Designing an antibody Fv against a DUF1922 protein

The starting design is an antibody Fv, a heavy chain (HC) paired with a light chain (LC), that sits mainly on the basic C-terminal stretch of a DUF1922 domain-containing protein from Thermoprotei.

Starting design: VH: QVQLQESGAGLVKPSETLSLTCGVAGGSLSGYEWSWIRQPPGKGLEWIGEINGSGSTAYNPSLKSRVTISVDTSKSQFSLKLSSVTAADTAVYYCARADLLGTTDGVIQYWGQGTLVTVSS VL: DIQMTQSPSILSASVGDRVTITCRASQSIGKELAWYQQKPGKAPTLVIYDASTLQSGVPSRFSGTESGTEFTLTISSLQPDDFATYYCQQYDGSTLTFGQGTKLEIK

Target: MYLIIACPRCGNYSVVRDTAKTHQCPYCGYVMRIEEASIIARAKNGKEARELILKLKTPRELRKRP

This is the structural model for those sequences.
Amino acid sequence: MYLIIACPRCGNYSVVRDTAKTHQCPYCGYVMRIEEASIIARAKNGKEARELILKLKTPRELRKRP
Amino acid sequence: QVQLQESGAGLVKPSETLSLTCGVAGGSLSGYEWSWIRQPPGKGLEWIGEINGSGSTAYNPSLKSRVTISVDTSKSQFSLKLSSVTAADTAVYYCARADLLGTTDGVIQYWGQGTLVTVSS
Amino acid sequence: DIQMTQSPSILSASVGDRVTITCRASQSIGKELAWYQQKPGKAPTLVIYDASTLQSGVPSRFSGTESGTEFTLTISSLQPDDFATYYCQQYDGSTLTFGQGTKLEIK
Repeated sequence: MYLIIACPRCGNYSVVRDTAKTHQCPYCGYVMRIEEASIIARAKNGKEARELILKLKTPRELRKRP
Repeated sequence: QVQLQESGAGLVKPSETLSLTCGVAGGSLSGYEWSWIRQPPGKGLEWIGEINGSGSTAYNPSLKSRVTISVDTSKSQFSLKLSSVTAADTAVYYCARADLLGTTDGVIQYWGQGTLVTVSS
Repeated sequence: DIQMTQSPSILSASVGDRVTITCRASQSIGKELAWYQQKPGKAPTLVIYDASTLQSGVPSRFSGTESGTEFTLTISSLQPDDFATYYCQQYDGSTLTFGQGTKLEIK
């Protein structure tokens, strides 16, 4: 099981295992405890985690086209 | 519980820029879309646009040329600027949180209290 | 650019009445429709999403249905607290659009 988290300093998304206790943001270098991070979503595997992060960054007009 | 509060000048002169800020408490900006919606007195709701935590925006096409929505994650705020205002822009302005993930992408569950902005000389 | 046409604009009714409010989408939107209630001087509140799913805390006298591009909000036995303006909103498209509203007022 994976967690999608947002860095409390820069807001960028990262994927961590649900067993992780700390994580260093690869964007700004902030070292966070997972208990402090915003857990945005959970994913069962890396593919699902990547798809969720892509959706989180994609503007509506590219996600929803009638 | 997430809480949203609009702030900014309640009176704006014609041709100037309307500027509002929404303060967000009780949650992160990440994982959602943050919307501005307006309502002229006695009239219906109009979606202005939205921004996500990564700074990606979408705007109402009828307003797009005059609208800028921005986010400041360090302050847990997002903002609206509407340029070249006229009396037609007089409205109650709401900030809101819309779902981003799942089947409810675009549903607006949390609304600010709204702030009246009057465009008048 | 999905248009939502809401009817009627004004609906007069009495406590205990069954009332129905309608929205029609200009194109197929599946079930991606929400209903909001708004009382004077207050922000809207979510009543229904997914065309027919009640938001938590909303009384069971509220219901929603869809048929093609036509969506209905029904209140089975109108209560005093239900007098308000109702808006539909589609969230299928690249923009979000609202119906023009239905004011439900006491007869």

Numbering runs sequentially along each chain, and residues without an HC or LC label are the target's. All structures and mutation effects here are inferred from computer predictions, not measured.

HC E33, HC E50, HC D105 and LC E32 form salt bridges with the cluster of K55, R60, R63 and K64. HC L100 and HC L101 rest against L56, while HC S30 and HC G31 meet Y13. Each design is compared with the baseline, the best design so far.

1. HC E33 pairs with R60 and R63, HC G102 grazes K55, and the LC Y91 backbone hydrogen-bonds to K64. Do HC E33R, HC G102K and LC Y91K make the Fv a weaker binder? Result: Yes, it is predicted to be much weaker. No reliable pose emerges. Added positive charge probably repels this basic surface, though no one mutation can be blamed.

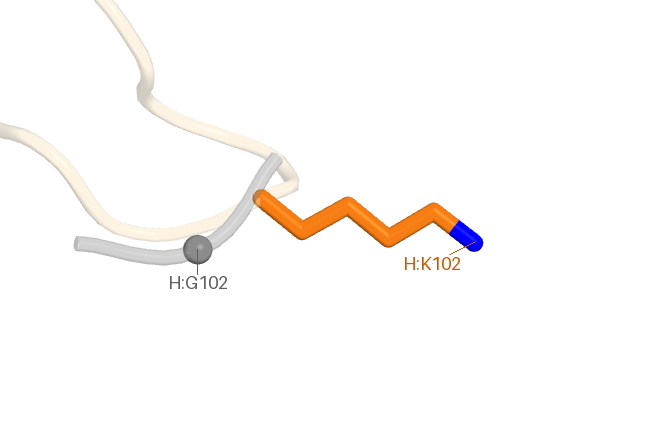
HC G102K on the earlier pose, with old side chains gray, new ones orange and target residues blue, though none is near enough to draw here. Only one of the repeated predictions is pictured each time, with dashes for its possible hydrogen bonds; the text goes by what most predictions agree on, which may be fewer bonds.

2. HC N52 hydrogen-bonds to the L56 backbone. Will the target be bound less tightly after HC N52R? Result: Yes, far less tightly in the prediction. The Fv cannot be placed with confidence. Arginine may be too long and too positive to replace this short hydrogen-bonding side chain.

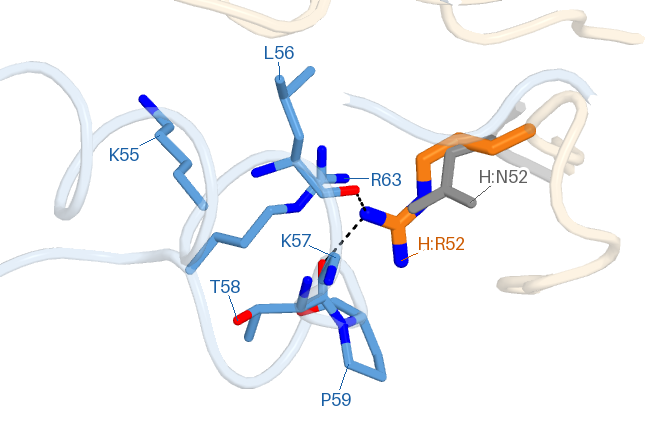
HC N52R with K55 through P59 and R63.

3. LC G93 only brushes R60 and K64. Suppose you might order LC G93R: does it bind better or worse than the baseline? Result: Better; predicted binding improves greatly, and this becomes the baseline. The arginine lies along R65 and P66 and hydrogen-bonds to the P66 backbone, while its own backbone bonds to R60. These gains apparently outweigh the nearby positive charge of R65 and the loss of LC Y91's bond to K64.

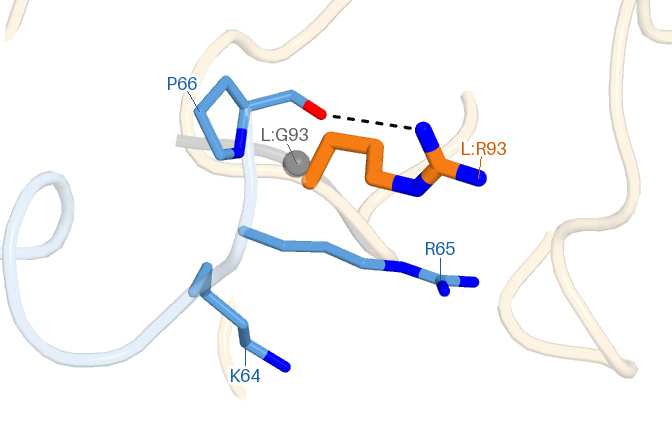
LC G93R with K64, R65 and P66.

4. The HC G31 backbone bonds to Y13, HC L100 contacts K55 and L56, and HC D105 pairs with K55, R60 and R63. Do HC G31F, HC L100I and HC D105Q weaken binding? Result: Yes, modelled binding is far weaker. The pose is uncertain. Losing the aspartate's charge is a plausible cause, but the mutations are not separated.

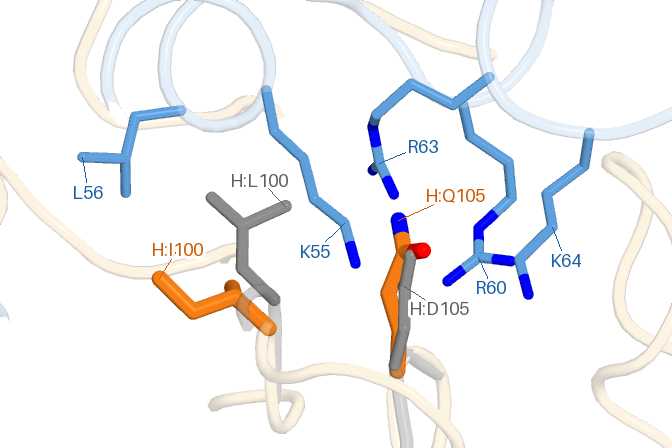
HC D105Q and HC L100I on the earlier pose, with K55, L56, R60, R63 and K64.

5. HC A58 rests against E61. Will the target be held less tightly after HC A58S? Result: No, more tightly by prediction, and the mutation is kept. Serine hydrogen-bonds to the backbones of R60 and E61, so a small hydroxyl seems to suit this spot. HC D105 gains a salt bridge with K64, although LC R93 loses its bond to R60.

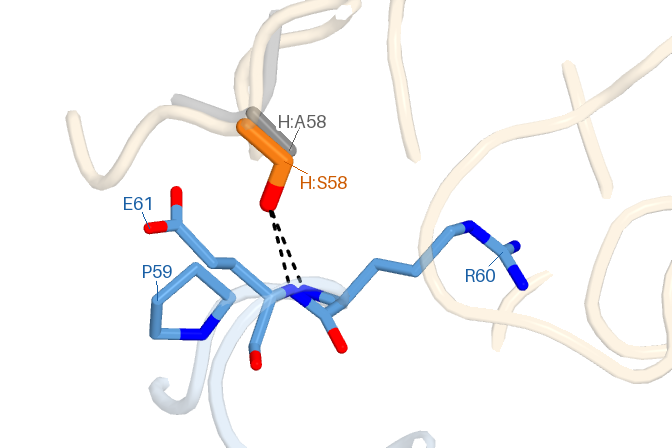
HC A58S with P59, R60 and E61.

6. HC G31 bonds to Y13, HC E50 pairs with R60, and LC R93 lines R65 and P66. Would a design with HC G31V, HC E50S and LC R93W bind better or worse? Result: Worse; computed binding drops sharply. Valine trades the Y13 bond for contact with I40, serine gives up the salt bridge, and tryptophan keeps the packing but bonds to R60 instead of P66. Any of these losses could matter.

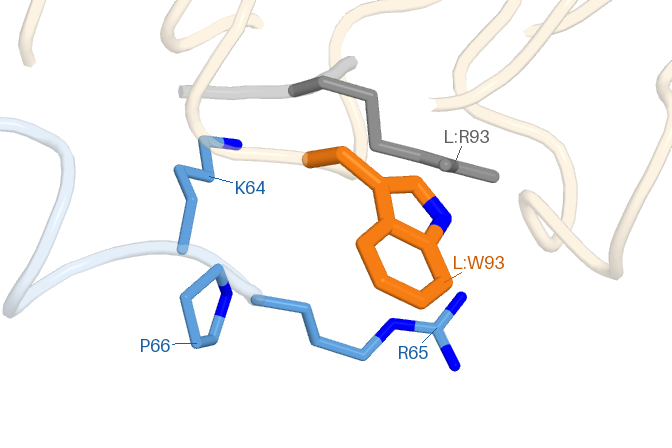
LC R93W with K64, R65 and P66.

7. HC D99 hardly reaches R60. Does HC D99N make the Fv a weaker binder? Result: No, predicted binding is essentially unchanged, and the baseline stays. Asparagine is just as peripheral, suggesting that this charge contributes little.

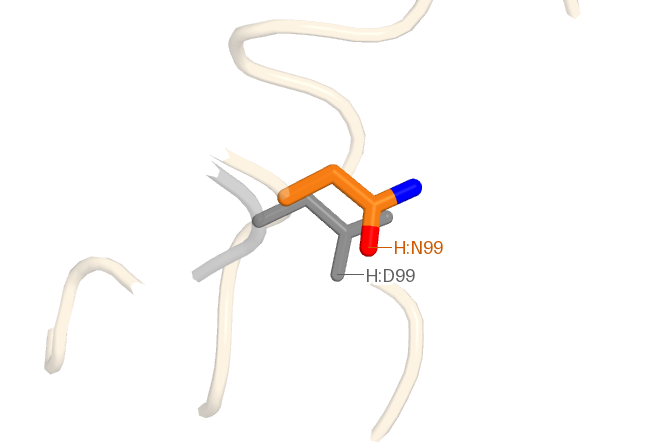
HC D99N, with no target residue near enough to draw.

8. HC L101 leans on L56, HC G106 skims R60, and LC R93 contacts R65 and P66. Will the target be bound less tightly after HC L101W, HC G106E and LC R93N? Result: Yes, much less tightly, as modelled. Without a dependable pose, crowding in HC CDR3 and lost arginine contacts are only possibilities.

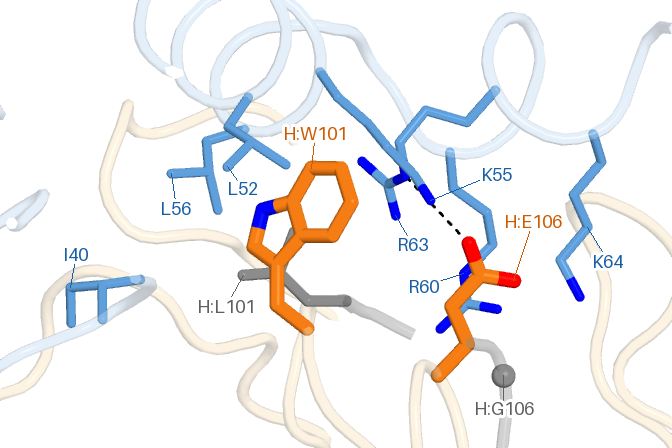
HC L101W and HC G106E with I40, L52, K55, L56, R60, R63 and K64.

9. HC D105 forms salt bridges with K55, R60, R63 and K64. If you order HC D105P, should you expect better or worse binding? Result: Worse; predicted binding falls steeply. No trustworthy pose is found. Proline removes the charge and may also distort the loop.

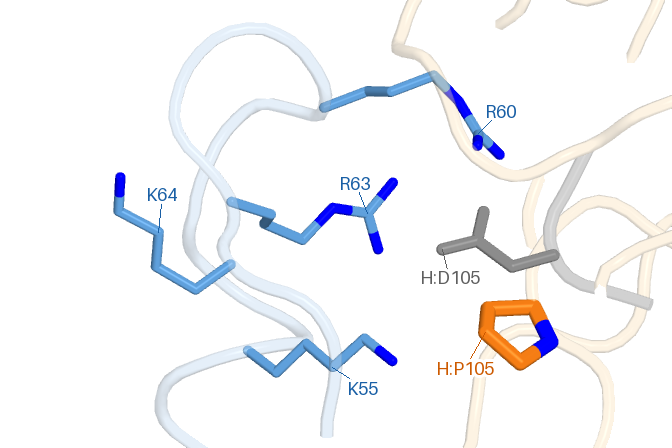
HC D105P with K55, R60, R63 and K64.

10. LC D92 pairs with R65. Does LC D92S weaken binding? Result: No, computed binding is about the same, and the mutation is not kept. Serine loses the salt bridge and merely grazes K64, so that charge pair appears dispensable.

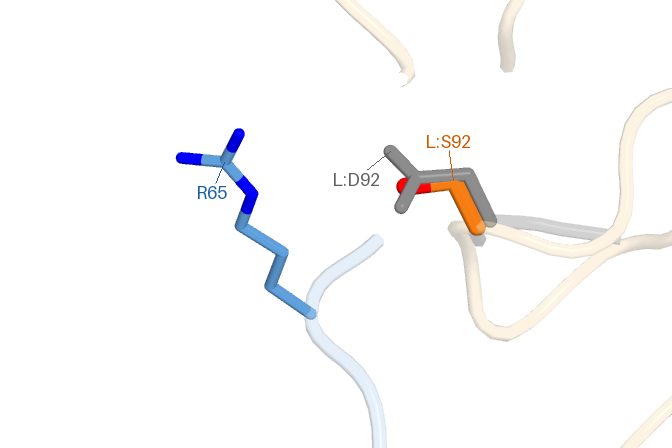
LC D92S with R65.

11. HC T103 makes no consistent target contact. Will the target be bound less tightly after HC T103S? Result: No, about equally tightly in the model, and the baseline stands. Serine also makes no lasting contact, which probably explains the tolerance.

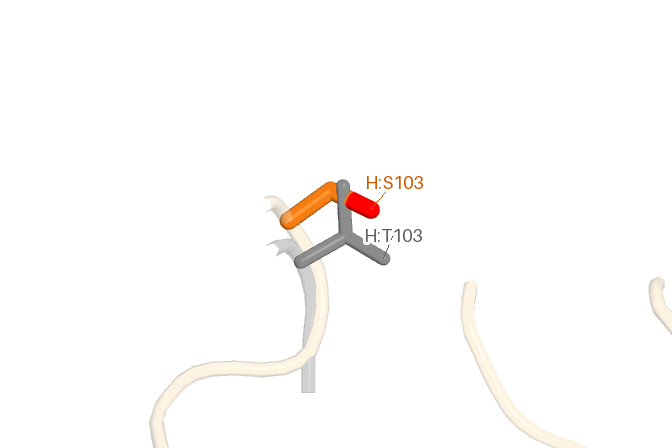
HC T103S, with no target residue within drawing range.

12. HC T57 lightly touches P59 and E61. Before you order HC T57E, does it look better or worse than the baseline? Result: Neither; predicted binding is about the same, so threonine stays. Glutamate only brushes P59 and apparently finds no positive partner.

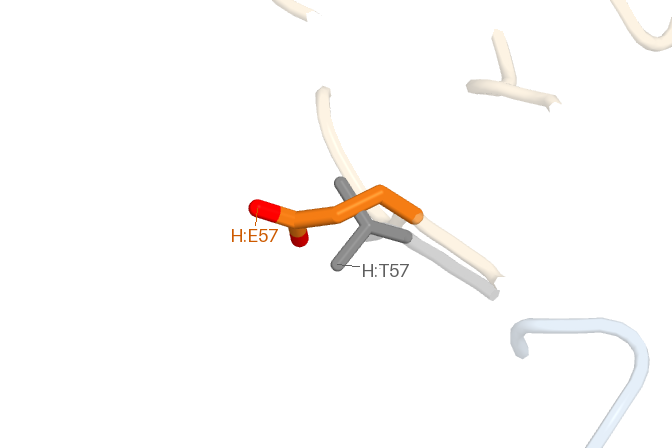
HC T57E, with no target residue close enough to show.

13. HC G53 and HC T103 lack stable target contacts, while LC D92 pairs with R65. Do HC G53F, HC T103S and LC D92S make the Fv a weaker binder? Result: No, a stronger one by prediction, and all three carry forward. Phenylalanine settles against G11 and N12, while the serines make little or no contact. HC E33 regains a salt bridge with R60, and HC N52 loses its bond to L56. Each serine mutation is neutral alone, so the ring's packing probably supplies the gain.

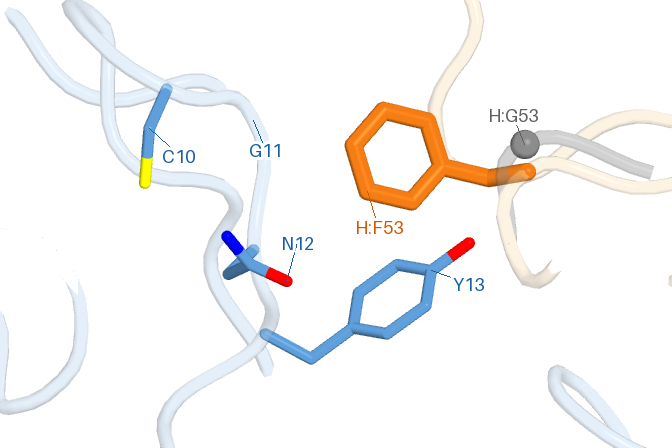
HC G53F with C10, G11, N12 and Y13.

14. HC S30 bonds to the G11 backbone and touches Y13, HC N52 skirts L56 through P59, and HC L101 rests on K55 and L56. Will the target be held less tightly after HC S30V, HC N52W and HC L101N? Result: Yes, predicted binding is far looser. The pose is too uncertain to distinguish among a lost hydroxyl, added bulk and lost hydrophobic packing as causes.

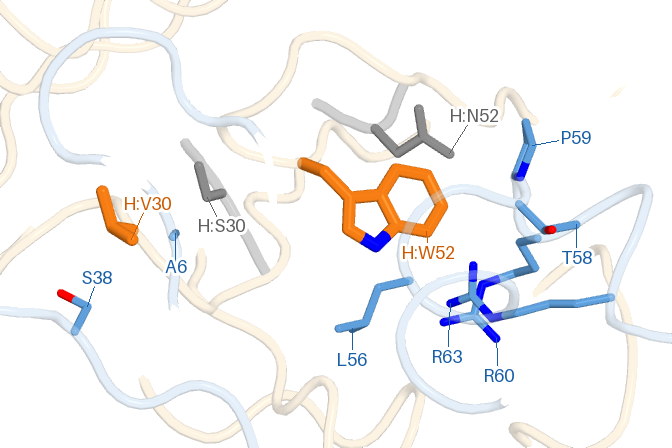
HC N52W and HC S30V with A6, S38, L56, T58, P59, R60 and R63.

15. HC D105 still pairs with K55, R60, R63 and K64. Would an order of HC D105L bring better or worse binding? Result: Worse; expected binding drops greatly, and no convincing pose emerges. Leucine, like proline and glutamine, lacks the negative charge, which points to the salt bridges as the common loss.

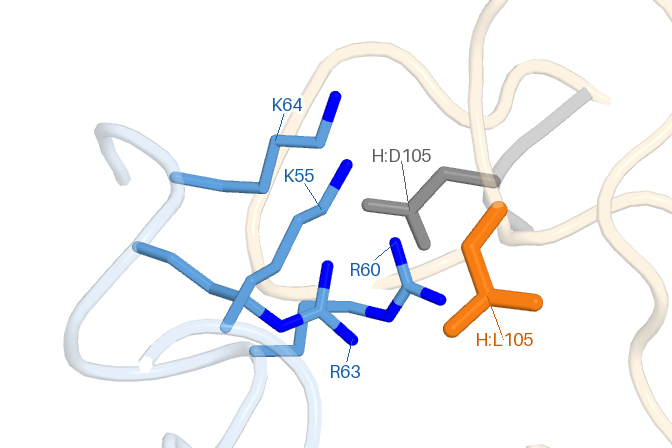
HC D105L on the earlier pose, with K55, R60, R63 and K64.

16. HC F53 lies against G11 and N12. Does HC F53Y make the Fv a weaker binder? Result: Yes, weaker in the prediction. Tyrosine contacts G11 and Y13, while HC S30 loses its G11 bond and HC S54 leaves K57. Accommodating the hydroxyl may shift the ring and its neighbours.

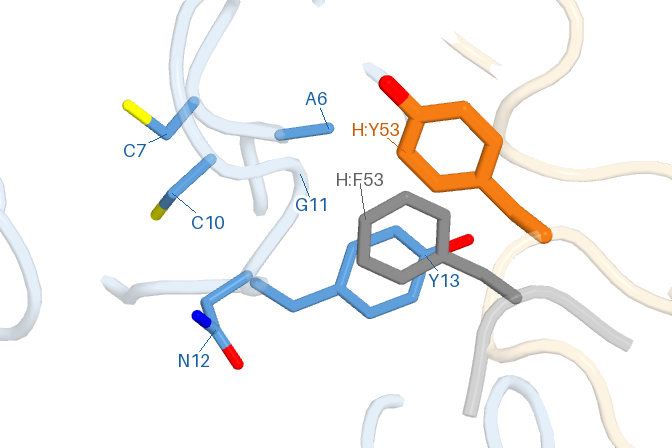
HC F53Y with A6, C7 and C10 through Y13.

17. HC L101 packs against K55 and L56. Will the target be bound less tightly after HC L101S? Result: Yes, far less tightly, as computed. Serine scarcely reaches K55, and HC S30 and HC G31 lose their hold on Y13. Leucine's hydrophobic bulk may help seat the wider interface.

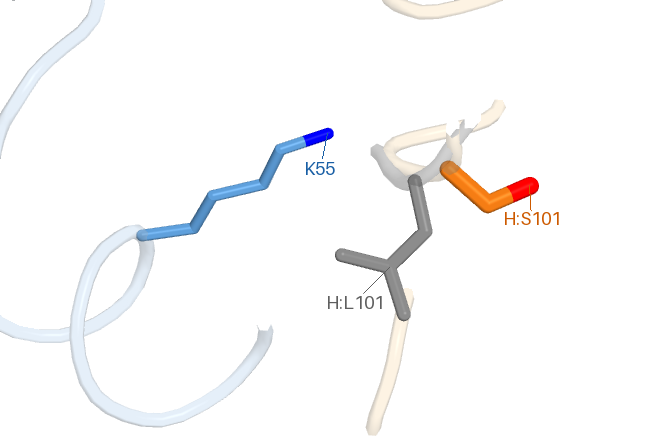
HC L101S with K55, the old binder laid onto the new pose.

18. HC G31 hydrogen-bonds through its backbone to Y13. You are weighing HC G31A: does it bind better or worse than the baseline? Result: Worse; predicted binding drops sharply. Alanine loses that bond and only grazes I40 and L56, while neighbouring contacts with G11 and N12 are lost. Even a methyl group may disturb a loop shape that glycine allows.

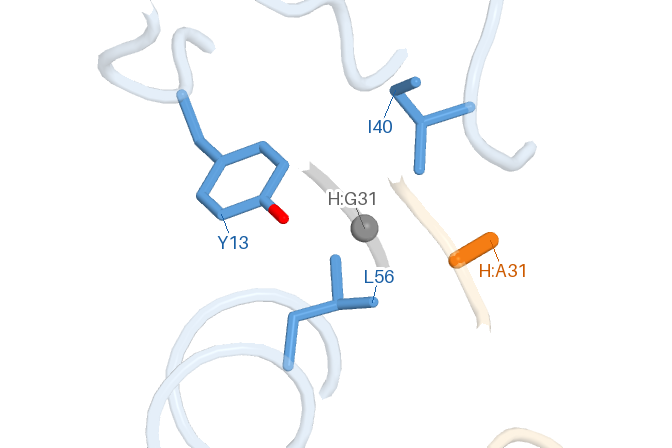
HC G31A with Y13, I40 and L56.

The best design overall is design 13, predicted to bind far better than the start, with a confidently modelled interface. It carries HC G53F, HC A58S, HC T103S, LC D92S and LC G93R.

Final design: VH: QVQLQESGAGLVKPSETLSLTCGVAGGSLSGYEWSWIRQPPGKGLEWIGEINFSGSTSYNPSLKSRVTISVDTSKSQFSLKLSSVTAADTAVYYCARADLLGSTDGVIQYWGQGTLVTVSS VL: DIQMTQSPSILSASVGDRVTITCRASQSIGKELAWYQQKPGKAPTLVIYDASTLQSGVPSRFSGTESGTEFTLTISSLQPDDFATYYCQQYSRSTLTFGQGTKLEIK

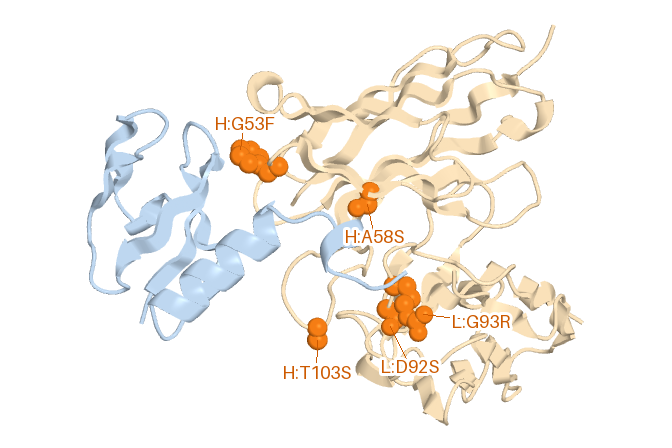
The final complex, with the target pale blue, the binder pale orange and side chains that differ from the start as orange spheres.

The predictions favor an acidic centre facing K55, R60, R63 and K64, most clearly aspartate at HC 105. HC E33, HC E50 and LC E32 add salt bridges, though none is tested alone. Around this centre they favor leucine at HC 101 against K55 and L56, glycine at HC 31 beside Y13, phenylalanine over tyrosine at HC 53, serine at HC 58 for backbone hydrogen bonds, and arginine at LC 93 along R65 and P66. HC 57, HC 99, HC 103 and LC 92 tolerate the mutations tried. The changes to avoid are removing the charge at HC 105, making HC 101 small and polar, adding a side chain at HC 31 and, probably, placing a bulky residue at HC 52.